# Substitutions in a nanobody directed at a Streptomyces protein

The target was a peptidoglycan-binding domain-containing protein from Streptomyces.

Target sequence: MNTGLGPAGSVDDAPVLARGDRGNNVLDLQRRLRTAGIGTAPLDGVYGQPTEAAVQNYQALRGIRTDPSGVYGPDTRAVLEAET

Starting nanobody, numbered sequentially along the chain: QVQLVESGGGSVQAGGSLRLSCAASGSTLGILTVGWFRQAPGKEREGVAALQVILGRTYYADSVKGRFTVSLDNAKNTVYLQMNSLKPEDTALYYCAASSIVVSGVLREEDADYWGQGTQVTVSA

Structure prediction before any mutation:
């Protein structure tokens, strides 16, 4: 681990999240989806079928085609985080 | 409710440079693509450049690649079109336009939600 010498505040390594993931990263995604108007996103920290569908819906709303459908990839994350 | 205001148009001789500005105001949070179009006399309006606002990718029509550069100043909510090595064929009314979706290519008219008034660019031989 290279401590202290890289650019401060880098989030370039933020994980791709997908069906089967769980934890605080998934809960953060779920909260952001609700803030962005995707009211069907659950708040359980589990990337199950309802979260996959919510990400698909968000991607359709914003025209994001560069991440796989239902996968919280870097383009989807950047756009969602910019409005939440 | 986004308002776009272009500026920076004018007359230059061939080989010269101009920088156009597109200042955005109002509720800009949902704007994901900004594009530049131009319309020469007697021609259809064509997309010449686009910028994905959040994602940062840029796209250009073949006729302007290497000469035009689109960029964003987030602090000023302003998109620029730097036009170098201008040719008489670049003479046109230039418009900026904004879209609420991500577009991977020059922006198409049907995807543009907001338009500026246009600014004239005239390039003399």
């Amino acid at each position: 681990m290279n401590t202290g010498l890289g650019p401060a505040g880098s989030v370039d390594d933020a994980p791709v999240l997908a069906r089967g993931d769980r934890g605080n990263n998934v809960l953060d995604l779920q909260r952001r989806l609700r803030t962005a108007g995707i009211g069907t996103a659950p708040l359980d920290g589990v990337y199950g079928q309802p979260t996959e569908a919510a990400v698909q819906n968000y991607q359709a709303l914003r025209g994001i085609r560069t991440d796989p459908s239902g996968v919280y990839g870097p383009d989807t994350r950047a756009v969602l985080e910019a409005e939440t | 409710q986004v308002q776009l205001v272009e500026s920076g148009g004018g007359s230059v001789q061939a080989g010269g440079s101009l920088r156009l500005s597109c200042a955005a105001s109002g509720s800009t949070l949902g704007i994901l693509t900004v594009g530049w179009f131009r319309q020469a006399p007697g021609k259809e309006r064509e997309g010449v450049a686009a910028l994905q606002v959040i994602l940062g990718r840029t796209y250009y029509a073949d006729s302007v690649k290497g000469r035009f550069t689109v960029s964003l100043d987030n602090a000023k909510n302003t998109v620029y079109l730097q036009m170098n090595s201008l040719k008489p064929e670049d003479t046109a009314l230039y418009y900026c336009a904004a879209s609420s979706i991500v577009v991977s290519g020059v922006l198409r008219e049907e995807d543009a939600d907001y338009w500026g008034q246009g600014t004239q660019v005239t390039v003399s031989a």

All structures and binding effects were computed rather than measured.

## 1. V102I

Binder V102, in CDR3, formed a backbone-to-backbone hydrogen bond with target R62. Predicted affinity after V102I was reduced, and the starting design remained the current lead. The hydrogen bond survived, so the contacts did not explain the loss, although the extra methylene may have fitted poorly.

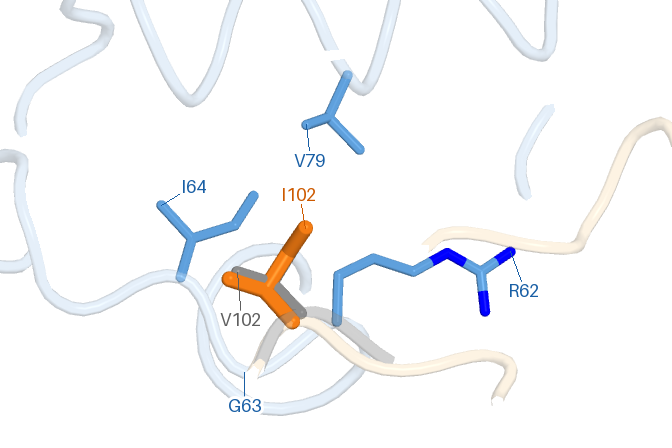
V102I near target R62, G63, I64 and V79, with the old binder laid onto the new pose (old side chain gray, new orange, target blue). In every panel, a dashed line is a polar contact in that particular model; the discussion ignores those that don't recur across predictions.

## 2. R57Y

In CDR2, binder R57 formed a salt bridge with target D75. With R57Y, modelled binding went down, and the substitution was dropped. The pose shifted, and the tyrosine packed against D75 and hydrogen-bonded to it. A neutral hydroxyl was probably an inadequate replacement for a positive charge beside this carboxylate.

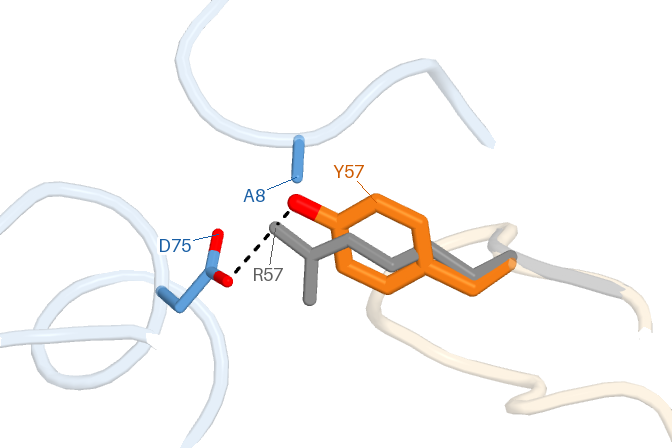
R57Y near target A8 and D75, with the old binder laid onto the new pose.

## 3. L32F+V102I

Binder L32, in CDR1, lay against target R62 and V79, while V102 made the backbone bond to R62. Predicted engagement of the target waned sharply, and the mutant was discarded. No reliable pose emerged. Because V102I alone had cost less, the phenylalanine probably added to the damage.

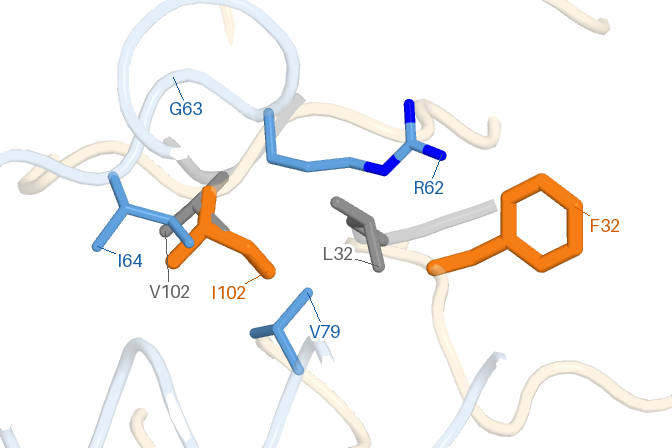
L32F+V102I near target R62, G63, I64 and V79.

## 4. S100L

Binder S100, in CDR3, only grazed target R62. The modelled interface of S100L was likely better than that of the starting design, and this mutant became the current lead. The leucine made no lasting contact with the target, leaving the gain unexplained. It may have helped to support the loop.

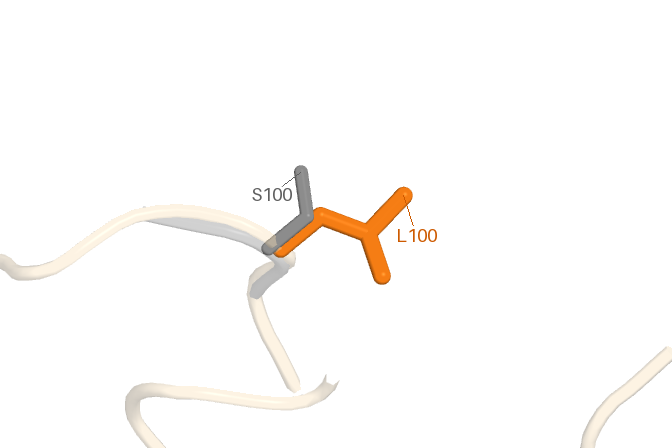
S100L, with no target residue close enough to be drawn.

## 5. I54F+V102D

Binder I54, in CDR2, rested on the target helix at A78, V79 and A82, and V102 paired with the backbone of R62. Relative to the current lead, I54F+V102D greatly lowered predicted affinity and was not kept. The mutant could not be placed with confidence. A bulky ring against the helix or a charge beside target I64 could each have been responsible.

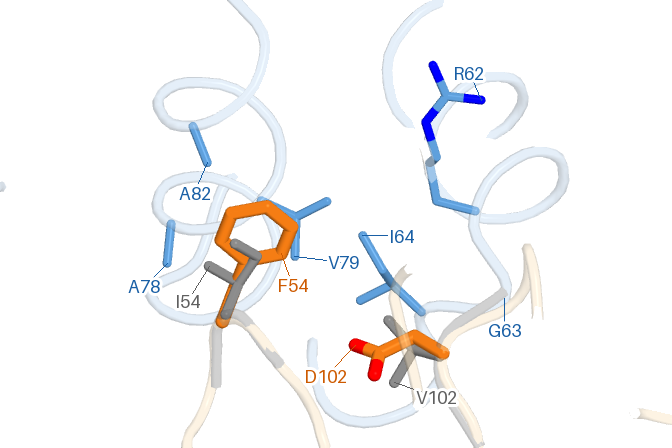
I54F+V102D laid onto the earlier design's pose, near target R62, G63, I64, A78, V79 and A82.

## 6. L32V+I54P

Binder L32 touched target R62 and V79, and I54 covered A78, V79 and A82. The substitutions rendered the nanobody far less potent in predicted binding, and both were dropped. No dependable complex was obtained. Valine has a shorter reach than leucine and proline constrains the backbone, but their effects could not be separated.

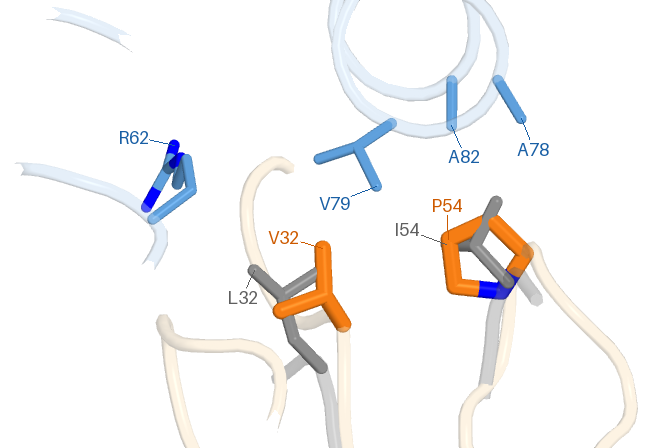
L32V+I54P near target R62, A78, V79 and A82.

## 7. L32M

Here the binder leucine lying against target R62 and V79 was replaced on its own. Predicted affinity after L32M was greatly reduced, leaving the current lead in place. The pose became uncertain. Methionine is hydrophobic and similar in size, but unbranched and more flexible, which suggested that the site depended on leucine's shape.

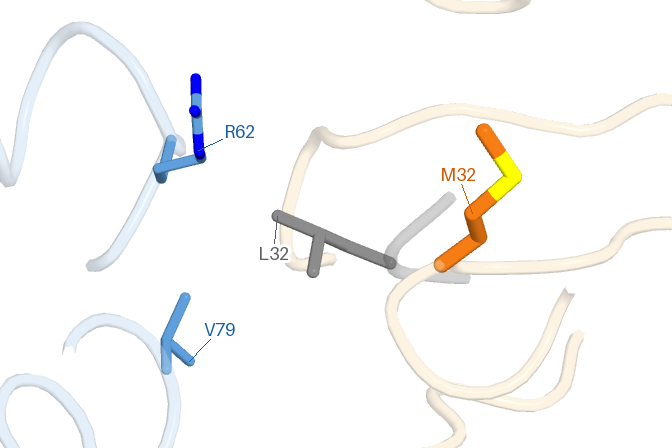
L32M near target R62 and V79.

## 8. V102W

Binder V102 held target R62 through its main chain. With V102W, computed binding went down steeply, and valine was retained. No convincing pose was found. Tryptophan has the same backbone groups, but its indole may have prevented the close approach that the hydrogen bond required, consistent with the milder penalty for isoleucine.

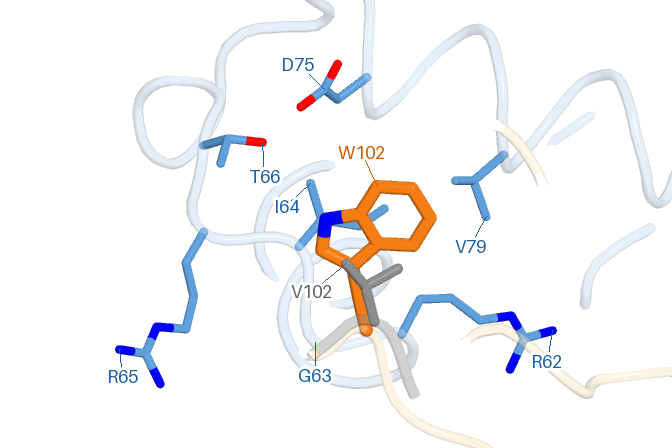
V102W laid onto the earlier design's pose, near target R62, G63, I64, R65, T66, D75 and V79.

## 9. L55Y

Binder L55, in CDR2, packed against target D75 and V79. Modelled engagement by the L55Y mutant weakened greatly, and it was set aside. Its position on the target was unresolved. A long, flat ring with a polar tip probably could not reproduce the fit of leucine against the helix.

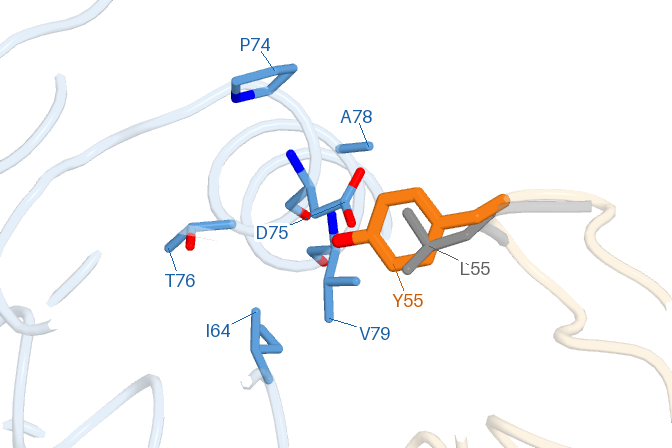
L55Y laid onto the earlier design's pose, near target I64, P74, D75, T76, A78 and V79.

## 10. L32Y

Binder L32 spanned target R62 and V79. The predicted interface of L32Y was likely far worse than that of the current lead, which was retained. The pose shifted, and the tyrosine made no steady contact with the target. Binder V102 gained packing against target I64, but L55 lost V79 and I101 lost R62. A poor fit at one position had apparently disturbed both of the other loops.

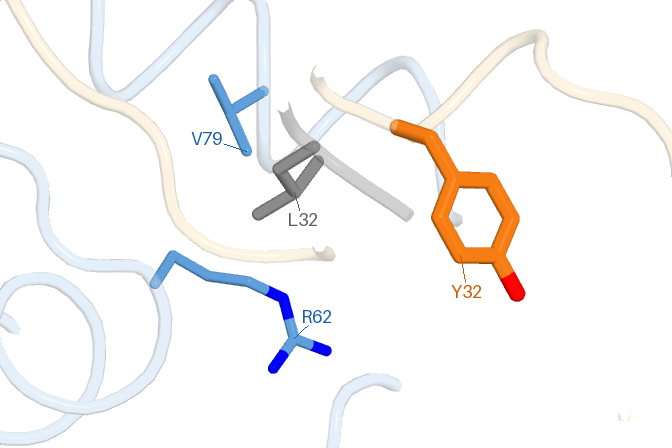
L32Y near target R62 and V79.

## 11. L55N

Binder L55 contacted target D75 and V79. Against the current lead, L55N lowered expected affinity substantially and was discarded. No trustworthy pose remained. Asparagine is branched like leucine but polar, and probably made a poor partner for V79. Taken with L55Y, this suggested a need for both moderate size and a nonpolar surface.

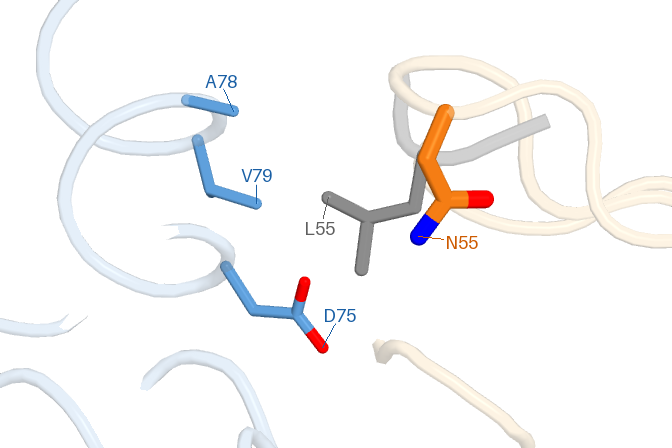
L55N laid onto the earlier design's pose, near target D75, A78 and V79.

## 12. I101E

Binder I101, in CDR3, packed against target R62. I101E made the nanobody a much weaker binder in the prediction and was not adopted. The complex could not be modelled confidently, despite the nearby arginine. Target A60 to R62 formed the end of a helix, where exposed backbone carbonyls may have disfavored a negative charge.

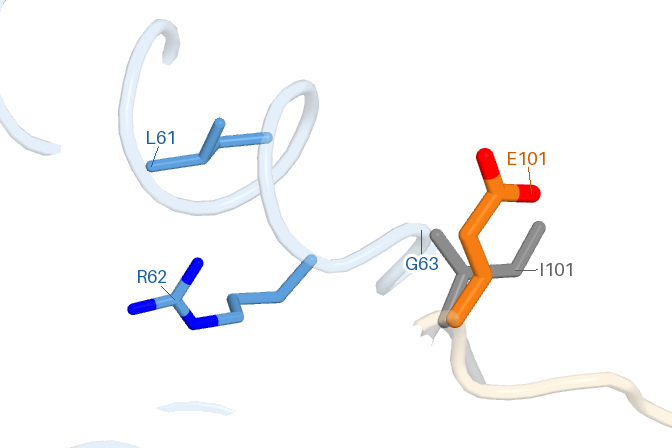
I101E laid onto the earlier design's pose, near target L61, R62 and G63.

## 13. L32Y+R57I

Binder L32 packed against target R62 and V79, and R57 paired with target D75. Predicted affinity after L32Y+R57I was sharply reduced, and neither substitution was kept. No reliable pose was obtained. L32Y had already been damaging alone, so the added cost of removing the charge at position 57 could not be judged.

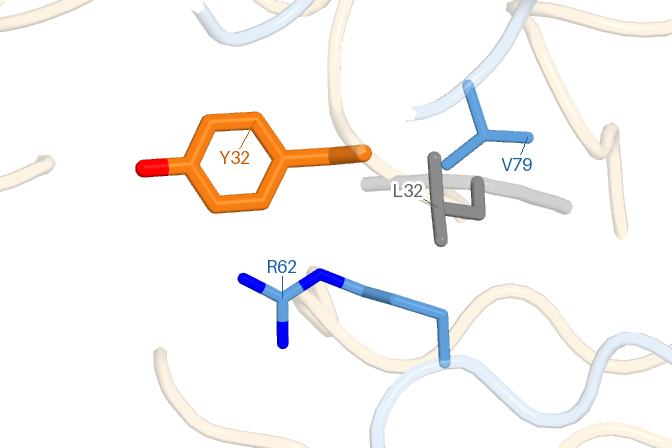
L32Y near target R62 and V79.

## 14. G30R

Binder G30, in CDR1, had no persistent contact with the target. With G30R, predicted binding went up, and the mutant, which retained S100L, became the current lead. The pose shifted, but the arginine made no steady contact either. Replacing a flexible glycine may have altered the loop, although the contacts offered no explanation.

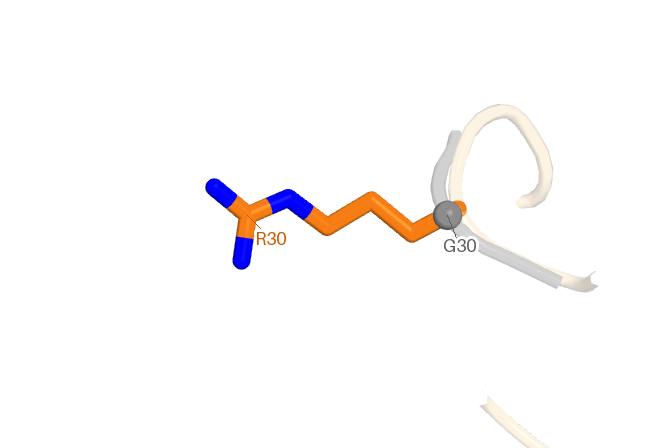
G30R, with the old binder laid onto the new pose and no target residue close enough to be drawn.

## 15. L32I+L55F

Binder L32 touched target R62 and V79, while L55 touched D75 and V79. Computed engagement by this mutant fell greatly, so both leucines stayed. The pose was again uncertain. Both replacements were hydrophobic, but one moved a branch point and the other introduced a ring. Either could have spoiled the packing around V79.

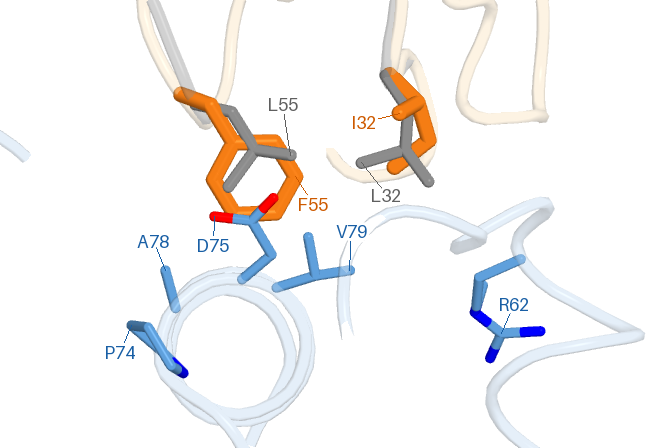
L32I+L55F laid onto the earlier design's pose, near target R62, P74, D75, A78 and V79.

## 16. I54V+I101K

In the current lead, binder I54 touched target A78 and A82, and I101 packed against target R62. The predicted interface of I54V+I101K was likely better than that of the current lead, and both substitutions were kept. In a shifted pose, V54 contacted V79 as well as A78 and A82. K101 retained the packing against R62 and hydrogen-bonded to the backbone of target A60 and L61.

The smaller valine may have let CDR2 settle against the helix. Lysine's aliphatic stem could stand in for isoleucine while its amino group met carbonyls at the helix end, an interpretation consistent with I101E. Neither substitution was tested alone, so the credit could not be divided.

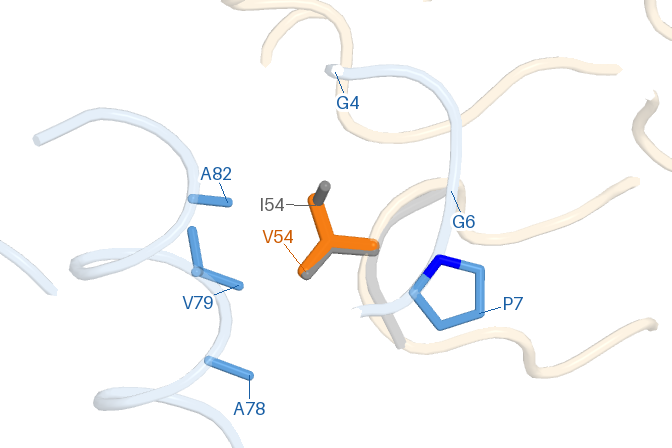
I54V near target G4, G6, P7, A78, V79 and A82, with the old binder laid onto the new pose.

## The final design and the target's preferences

The best design carried G30R+I54V+S100L+I101K. Its interface was modelled with confidence, and it was predicted to bind far better than the starting nanobody.

Final sequence: QVQLVESGGGSVQAGGSLRLSCAASGSTLRILTVGWFRQAPGKEREGVAALQVVLGRTYYADSVKGRFTVSLDNAKNTVYLQMNSLKPEDTALYYCAASLKVVSGVLREEDADYWGQGTQVTVSA

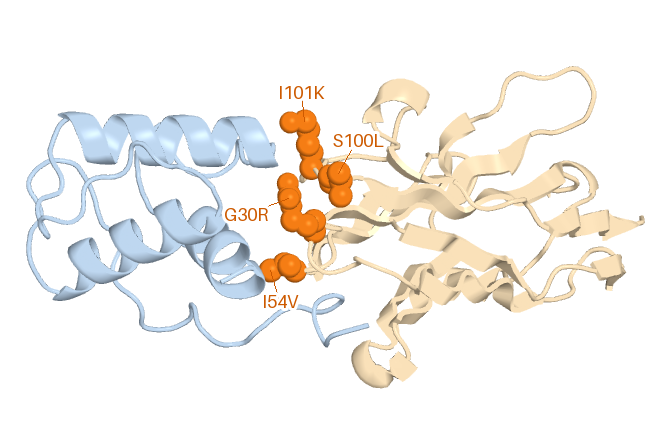
The whole final complex, with the target pale blue, the binder pale orange and side chains that differ from the start as orange spheres.

The predictions favored compact aliphatic side chains around target V79: leucine at binder positions 32 and 55, and valine or isoleucine at 54, facing A78 and A82. Beside this patch, they favored arginine at binder position 57 to pair with target D75.

At target R62, they favored a small valine at binder position 102, whose backbone supplied the hydrogen bond. Lysine at 101, tested only alongside I54V, reached the backbone of target A60 and L61. Binder L100 and R30 were favored for reasons the contacts did not reveal, and R30 ended up close to the like charge of target R62.

The changes to avoid, by these predictions, were aromatic rings at binder positions 32, 55 and 102, tyrosine at 57, asparagine at 55 and glutamate at 101. Even the conservative L32M and V102I were disfavored, suggesting that this surface called for a matching shape as well as hydrophobicity.